Engineer: The target is a DUF393 domain-containing protein from Actinomycetota: MRQVPALPIVGSFAERLLVDDLPDLQPAQRREVVAFIAHRVDSLPSFTRFGVLAIGTVFRMLVAVPGGWLGAKLLMKLPLPFVGEYPRLMRSLGFAYVWEHWPTTTPTGALA

The starting binder is a nanobody: DVQLVESGGGLVQAGGSLRLSCAASGFTLSDYFMYWGRQAPGKGREWVSGIIYFIGYIAYASSVKGRFTISRDNAKNTLYLQMNNLKPEDTALYYCARLDDGPDVGMFPYWGQGTQVTVSS

The predicted pose of the binder on its target:
């Protein structure tokens, strides 16, 4: 009956994506955003959540190996159902959180 | 060609309402994170509201929560912002934007001329 928590599965990819997308975002802010992303995934309907975590496990494994981030970025660009949607979801949740909490953030993540 | 065309702005008294439209062409609006931003005179750009279609997530800046409603019409490929109980501080140029998937992801990668909203007291 225990729900598998999302943070260990989605956290490392989300963090790497934020580093690439918003390089000036402060580490404390980035940790907040990653926590929010994980929390939102935990709140998804059961079948959707399961699918997200299954794809997220693939991306987590890629991020965990040397050179795997290049493979992850390549995989993100493929026009495959669900696979392309996973990084879009991570990116969208991250930017929504940043804009909701720091609405004048510069395009690189610096506080205005 | 990706294009976003905003409309529906105007002059309104405080407490009034306006509905902004953003007609999208060259892409399917429901495939992307779409959002509204605004820029008041002499100030930087500010995020207002966004919608993440594939999980049904909608977010608002704290200054507009409860007063503004973002929505879309997929048949018309159009994004809307219903603005109620308008205040003078809502006076700004409003524009819609699409979050890109490309290598140069920025907070405002596509925006048009915008539509002016002026709220008199």
């Amino acid at each position: 009956m225990r729900q598998v928590p999302a943070l260990p599965i989605v956290g490392s990819f989300a963090e790497r994506l934020l580093v690439d997308d918003l390089p000036d975002l402060q580490p404390a802010q980035r940790r907040e955003v990653v926590a929010f992303i994980a929390h939102r995934v935990d709140s998804l309907p059961s079948f959707t959540r399961f699918g997200v975590l299954a794809i997220g496990t693939v991306f987590r494994m890629l991020v965990a190996v040397p050179g795997g981030w290049l493979g992850a970025k390549l995989l993100m660009k493929l026009p495959l159902p669900f696979v392309g949607e996973y990084p879009r979801l991570m990116r969208s949740l991250g930017f929504a959180y940043v804009w909701e909490h720091w609405p004048t953030t510069t395009p690189t993540g610096a506080l205005a | 060609d990706v294009q976003l065309v905003e409309s529906g702005g105007g002059l309104v008294q405080a407490g009034g309402s306006l509905r902004l439209s953003c007609a999208a062409s060259g892409f399917t609006l429901s495939d992307y994170f779409m959002y509204w931003g605004r820029q008041a005179p002499g100030k930087g750009r500010e995020w207002v509201s966004g919608i993440i279609y594939f999980i049904g997530y909608i977010a608002y800046a704290s200054s507009v929560k409860g007063r503004f409603t973002i929505s879309r019409d997929n048949a018309k490929n159009t994004l809307y912002l219903q603005m109620n109980n308008l205040k003078p501080e809502d006076t700004a140029l409003y524009y819609c934007a699409r979050l890109d998937d490309g290598p140069d992801v920025g907070m405002f990668p596509y925006w048009g001329q915008g539509t002016q909203v002026t709220v008199s007291s």

How does it sit?

Analyst: Its CDR loops lie against a largely helical surface. With each chain numbered sequentially, binder Ile52, Phe54 and Ile55 cover target Leu44, Leu89 and Leu93. Binder Tyr35, Trp47 and Met107 gather around target Trp99, while binder Asp101 pairs with target Arg88. All structures and binding effects here are computed, not measured.

Engineer: The first candidate has histidine in place of Phe54, glutamine in place of Ile55 and aspartate in place of Tyr57. The originals touch target Leu89, Leu44 and Arg40. Is binding gained or reduced?

Analyst: Reduced, in the prediction, with no reliable placement. Polar side chains probably cover those leucines poorly.

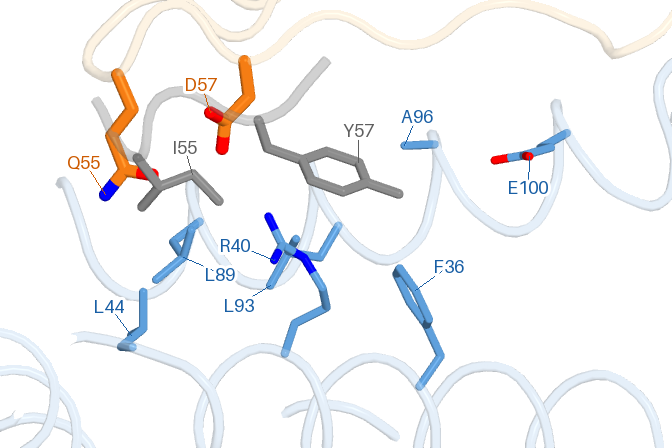
Glutamine in place of Ile55 and aspartate in place of Tyr57 (old gray, new orange), with target Arg40, Leu44 and Leu89 (blue). Throughout, dashed lines are the polar contacts of just the one model drawn; the text counts only contacts that most of the models share.

Engineer: Take leucine in place of Ile52, which touches target Ser92 and Leu93, and glutamate in place of Asp101, target Arg88's partner. How does that compare with the baseline, our best design so far?

Analyst: Predicted binding is worse, and the pose is uncertain. Both mutations preserve chemical character, so shape or reach may matter.

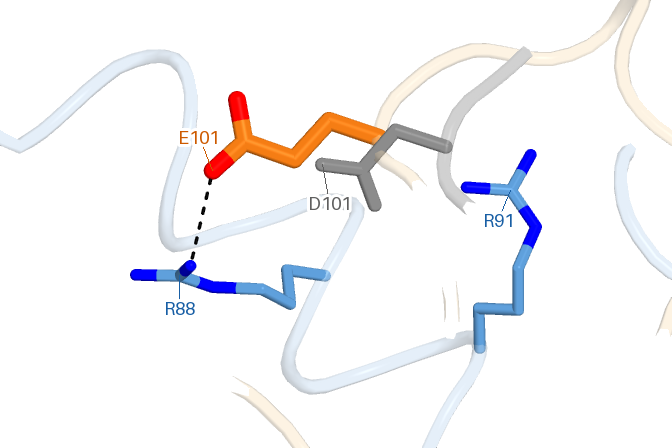
Glutamate in place of Asp101, with target Arg88 and Arg91.

Engineer: Would leucine in place of Phe33, isoleucine in place of Leu99 and glutamate in place of Asp101 loosen the hold? The originals meet target Ser92, Arg91, Phe95 and Arg88.

Analyst: Yes, it is expected to loosen. No dependable pose emerges to show which mutation is responsible.

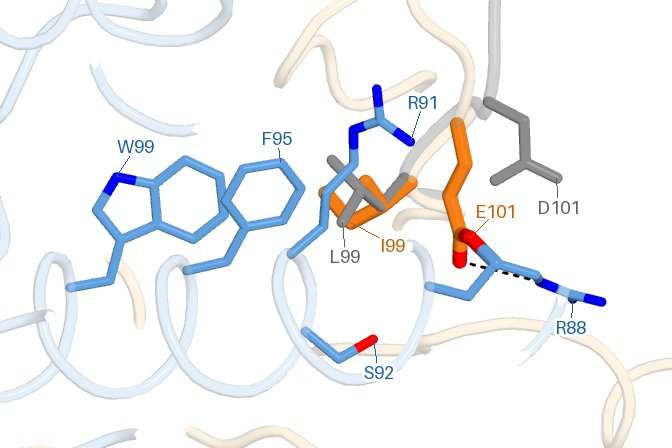
Glutamate in place of Asp101 and isoleucine in place of Leu99, with target Arg88, Arg91 and Phe95.

Engineer: Both Asp31, through a backbone hydrogen bond, and Asp101 engage target Arg88. Is binding gained or reduced with lysine in place of each?

Analyst: Neither; it is predicted to be about the same, so the baseline stays. The backbone bond survives, and Lys101 rests against target Arg88 despite their like charges. Binder Tyr57 gains contacts with target Ala96 and Glu100, and binder Pro103 with target Met76, perhaps offsetting the lost salt bridge.

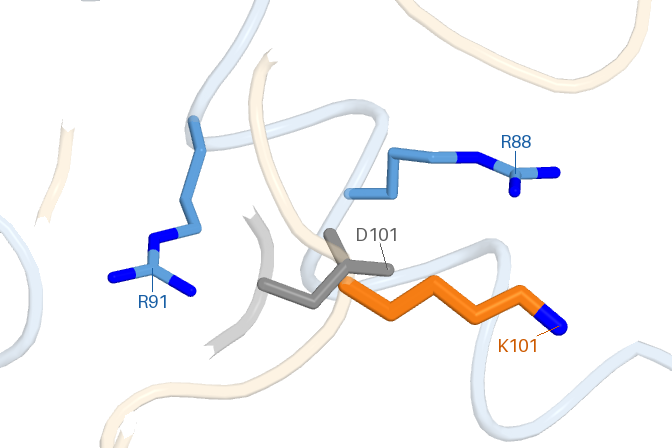
Lysine in place of Asp101, with target Arg88 and Arg91.

Engineer: Next come valine in place of Tyr35, arginine in place of Ile52 and serine in place of Leu99. The originals line the target helix from Arg91 to Trp99. How does this compare?

Analyst: It is modelled to bind worse, without a trustworthy pose. Shrinking two side chains and adding charge near target Leu93 plausibly spoils hydrophobic packing.

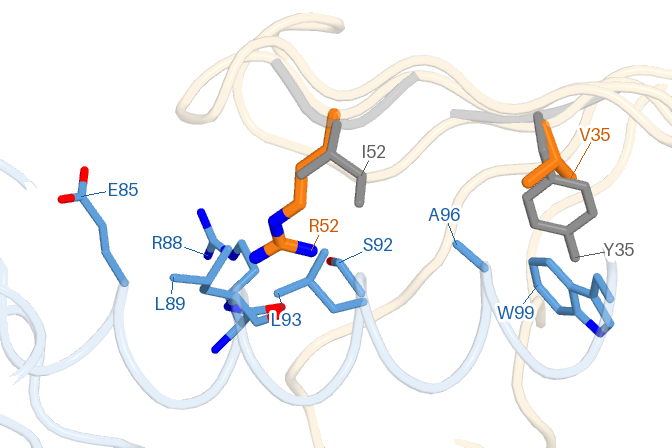
Arginine in place of Ile52 and valine in place of Tyr35, overlaid on the earlier pose, with target Leu93 and Trp99.

Engineer: Phe33 touches target Ser92, and Phe54 target Leu89. Would valine in place of Phe33 and threonine in place of Phe54 loosen the hold?

Analyst: Yes, the computed hold loosens, and placement is unclear. Short, branched side chains may not fill the space the rings occupy.

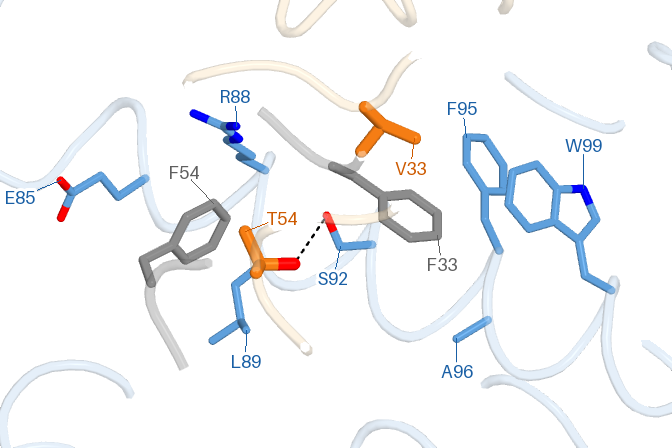
Valine in place of Phe33 and threonine in place of Phe54, with target Leu89 and Ser92.

Engineer: Consider proline in place of Tyr53, lysine in place of Ile58 and aspartate in place of Gly102. None of the originals touches the target consistently. Is binding gained or reduced?

Analyst: Gained, by prediction, and all three enter the baseline. Pro53 rests on target Arg88 and Ser92, Lys58 grazes target Glu100, and Asp102 forms a salt bridge with target Lys77. Binder Tyr32, Pro103 and Asp104 also pick up target Arg88, Met76 and Lys73, respectively. The wider footprint probably helps, though no single mutation can take the credit.

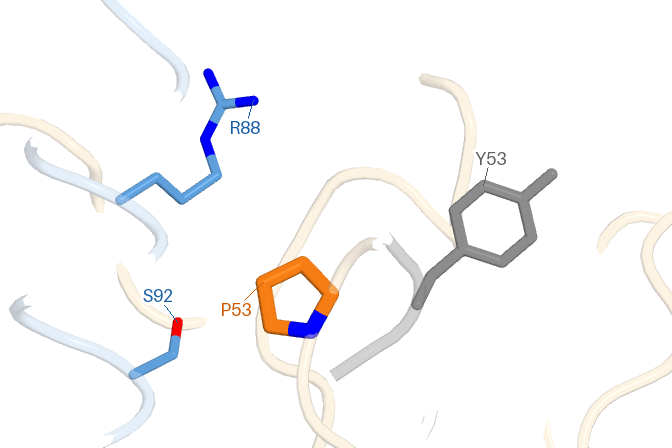
Proline in place of Tyr53, with target Arg88 and Ser92.

Engineer: Now take leucine in place of Ile52, glycine in place of Asp102 and tyrosine in place of Phe108. The originals meet the target around Leu93, at Lys77 and at Pro107, respectively. How does this compare?

Analyst: Predicted binding is worse than the new baseline's. Leu52 loses target Ala96, Gly102 trades the salt bridge for a backbone bond to target Arg91, and Tyr108 keeps its contact. Either loss could contribute.

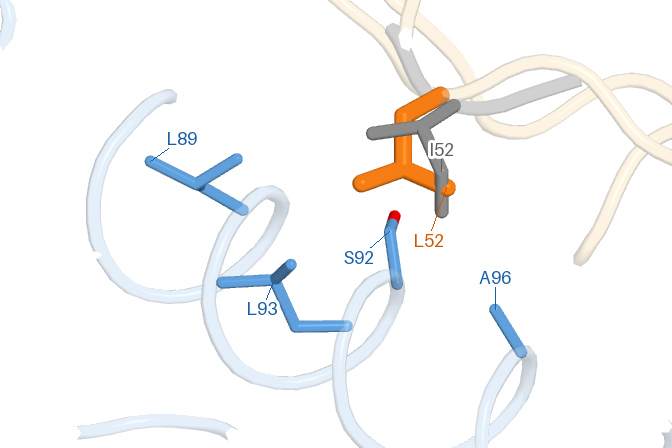
Leucine in place of Ile52, with target Ser92, Leu93 and Ala96.

Engineer: Would phenylalanine in place of Tyr32, arginine in place of Pro53 and glutamate in place of Asp101 loosen the hold? All three originals contact target Arg88.

Analyst: Yes, the predicted hold loosens greatly. Phe32 makes no lasting contact, and binder Leu99 leaves target Arg91, though Glu101 keeps the salt bridge. Arg53 pairs with target Glu85 but lies near target Arg88, where repulsion may hurt.

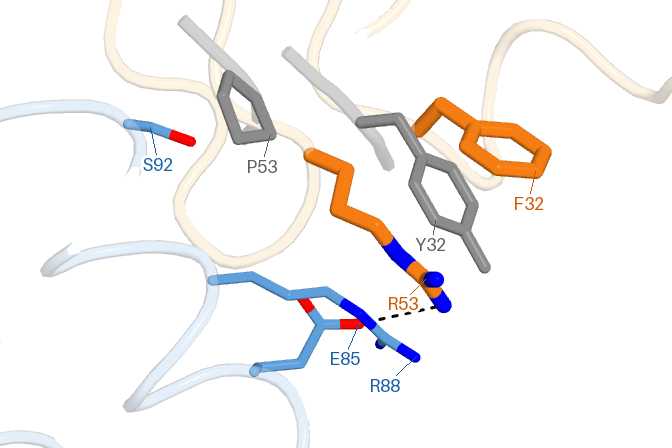
Arginine in place of Pro53 and phenylalanine in place of Tyr32, with target Glu85 and Arg88.

Engineer: Binder Pro103 touches target Met76, and Asp104 pairs with target Lys73 while near target Asp20. Is binding gained or reduced with glutamate in place of Pro103 and glutamine in place of Asp104?

Analyst: Sharply reduced, in the prediction, with no settled pose. Losing proline's rigidity and nonpolar surface may unsettle CDR3.

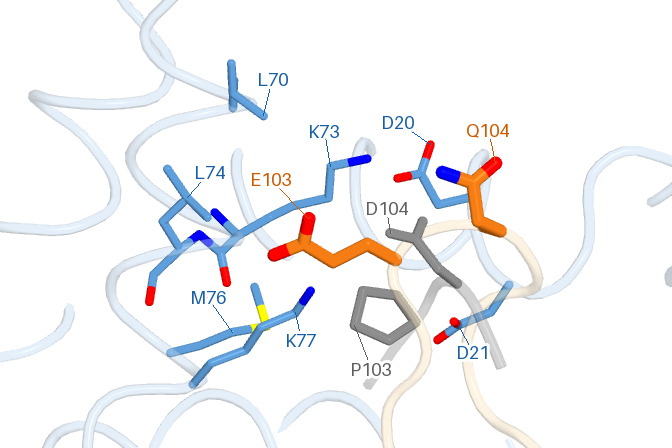
Glutamate in place of Pro103 and glutamine in place of Asp104, overlaid on the earlier pose, with target Asp20, Lys73 and Met76.

Engineer: How does the binder compare with proline in place of Asp101, which holds target Arg88 and Arg91, and lysine in place of Asp104, target Lys73's partner?

Analyst: It is computed to bind far worse, and cannot be placed reliably. Proline may distort the loop's backbone, and lysine could repel target Lys73.

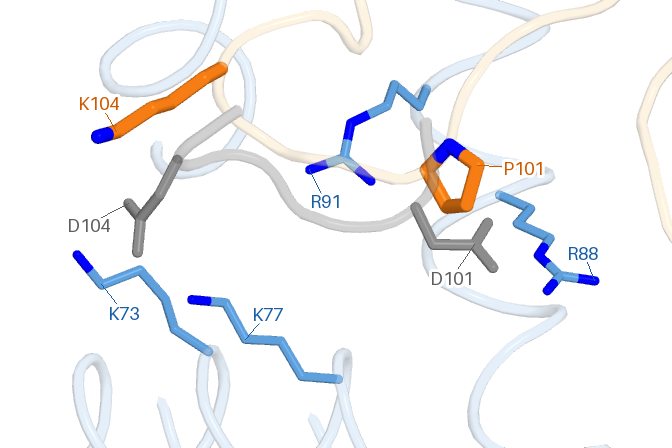
Proline in place of Asp101 and lysine in place of Asp104, with target Lys73, Arg88 and Arg91.

Engineer: Would isoleucine in place of Asp104, near target Lys73 and Asp20, and tyrosine in place of Phe108, against target Pro107, loosen the hold?

Analyst: No, it is predicted to tighten greatly, and both join the baseline. Ile104 only brushes target Lys73 and Lys77, and Tyr108 has no persistent contact, so their own contacts explain little. Binder Phe54 and Asp101 gain packing against target Arg88, and binder Leu99 shifts from target Arg91 to Trp99, while binder Met107 leaves target Trp99 and Pro107. Relieving repulsion from target Asp20 with a nonpolar residue may let the loop settle better.

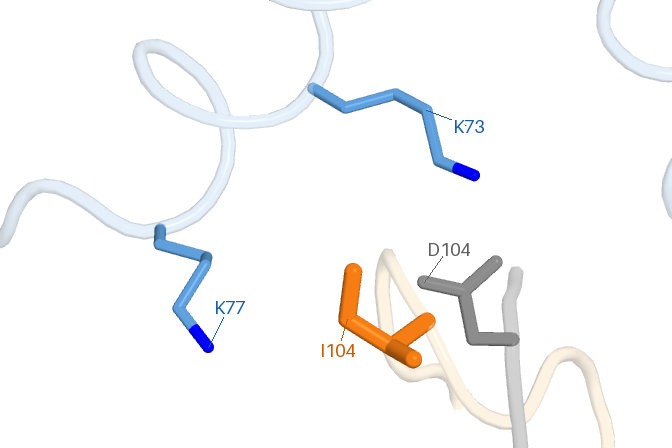
Isoleucine in place of Asp104, with target Lys73 and Lys77.

Engineer: Phe33 now touches target Ser92, Phe95, Ala96 and Trp99, and Pro53 target Arg88 and Ser92. Is binding gained or reduced with methionine in place of Phe33 and leucine in place of Pro53?

Analyst: Greatly reduced, as modelled. The binder shifts, Met33 reaches only target Arg91 and Phe95, and Leu53 disengages. Despite a new salt bridge to target Arg91, CDR2 loses contacts with target Leu44 and Leu93, suggesting that the original pair helps seat it.

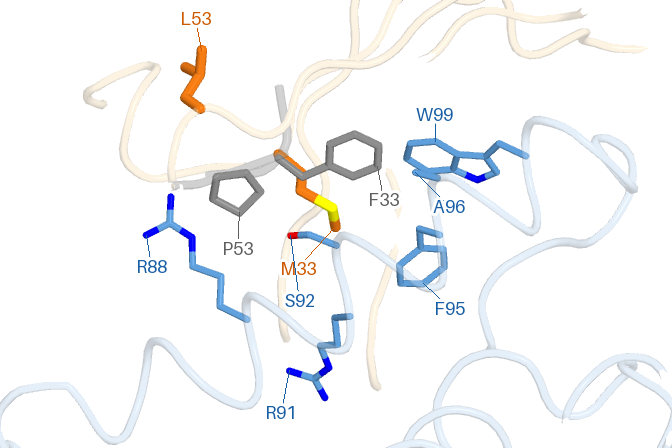
Methionine in place of Phe33 and leucine in place of Pro53, with target Arg91, Ser92 and Phe95.

Engineer: Take serine in place of Asp31, methionine in place of Phe54 and glutamate in place of Tyr57. Asp31 bonds to target Arg88, Phe54 covers target Glu85, Arg88 and Leu89, and Tyr57 meets target Phe36 and Arg40. How does this compare?

Analyst: Expected binding is far worse. Ser31 keeps the backbone bond, but Met54 touches only target Glu85, and Glu57 loses target Phe36 while forming a salt bridge with Arg40. Binder Asp102 also loses a backbone bond to target Arg91. The new charge pair apparently cannot replace aromatic packing.

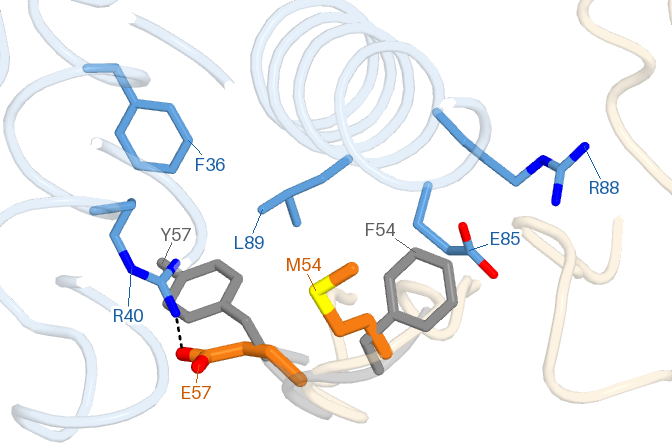
Methionine in place of Phe54 and glutamate in place of Tyr57, with target Phe36, Arg40, Glu85 and Leu89.

Engineer: Would methionine in place of Ile52, on target Ser92 and Leu93, and lysine in place of Tyr57, on target Phe36 and Arg40, loosen the hold?

Analyst: Yes, severely, by prediction, leaving no credible pose. Lysine may repel target Arg40, and flexible methionine may fit less snugly.

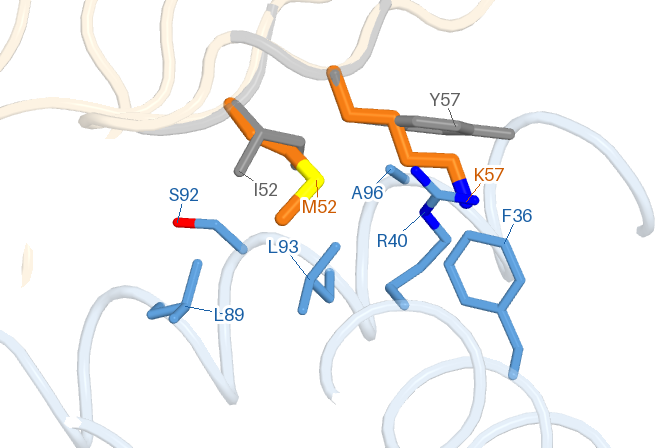
Methionine in place of Ile52 and lysine in place of Tyr57, overlaid on the earlier pose, with target Arg40 and Leu93.

Engineer: Is binding gained or reduced with arginine in place of Tyr35, against target Trp99, and asparagine in place of Tyr57, against target Phe36 and Arg40?

Analyst: Predicted binding drops steeply, and the pose is unresolved. Removing two rings that meet target aromatics is a plausible cause.

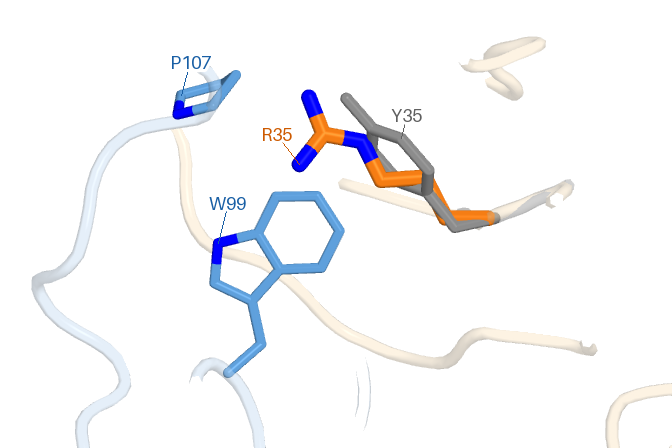
Arginine in place of Tyr35, overlaid on the earlier pose, with target Trp99 and Pro107.

Engineer: Consider tyrosine in place of both Pro53 and Asp102, with serine in place of Pro103. The first two originals contact target Arg88, Ser92 and Arg91, and the third target Lys73, Met76 and Lys77. How does this candidate compare?

Analyst: It is modelled to bind far worse, with no convincing placement. Both prolines may shape their loops as well as supply contacts.

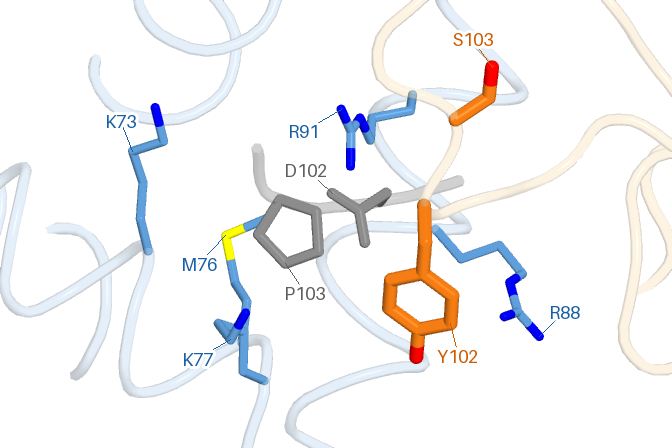
Serine in place of Pro103 and tyrosine in place of Asp102, overlaid on the earlier pose, with target Met76, Lys77 and Arg91.

Engineer: Would aspartate in place of Tyr32, leucine in place of Phe33 and glutamate in place of Asp101 loosen the hold? Tyr32 and Asp101 meet target Arg88, and Phe33 spans the target helix from Ser92 to Trp99.

Analyst: Yes, the computed hold is far looser. Asp32 disengages and Leu33 loses target Ala96. Glu101 keeps its salt bridge but leaves target Arg91, and binder Pro53, Ala59 and Asp102 also shed contacts. These scattered losses probably add up.

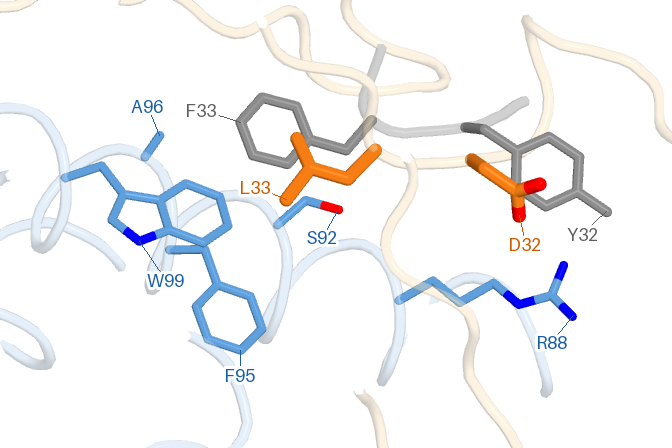
Leucine in place of Phe33 and aspartate in place of Tyr32, with target Arg88, Phe95 and Ala96.

Engineer: Which design comes out best?

Analyst: The one carrying Pro53, Lys58, Asp102, Ile104 and Tyr108, with a confidently modelled interface and far better predicted binding than the start: DVQLVESGGGLVQAGGSLRLSCAASGFTLSDYFMYWGRQAPGKGREWVSGIIPFIGYKAYASSVKGRFTISRDNAKNTLYLQMNNLKPEDTALYYCARLDDDPIVGMYPYWGQGTQVTVSS

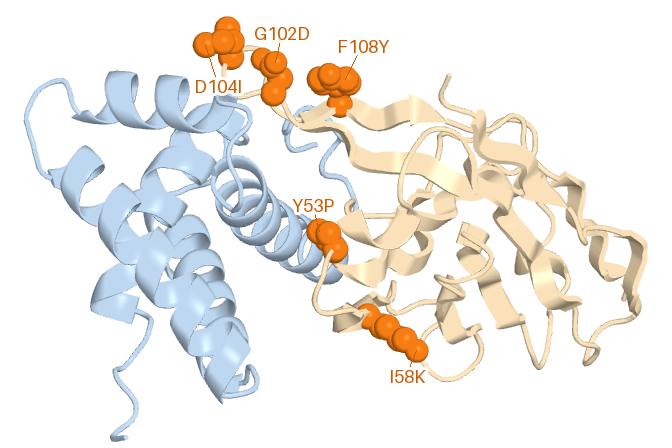
The final complex, target pale blue and binder pale orange, with side chains that differ from the start as orange spheres.

Engineer: What does this target want from a binder?

Analyst: The predictions favor aromatic and nonpolar cover along the target helix from Glu85 to Glu100. Binder Phe33, Tyr35, Trp47 and Leu99 surround target Trp99; binder Ile52, Phe54 and Ile55 cover the target's leucines; and binder Tyr57 lies against target Phe36 and Arg40. They also favor prolines at binder positions 53 and 103, and Tyr32 and Asp101 against target Arg88, although that salt bridge appears dispensable in one candidate. In CDR3, Asp102 and the pairing of Ile104 with Tyr108 accompany the gains.

They disfavor trading interface rings for smaller or polar side chains, even when a salt bridge results. Conservative swaps deserve caution too: every candidate with leucine at binder position 52 or glutamate at 101 fares worse. Because the mutations always come in groups, each single-position preference remains an inference.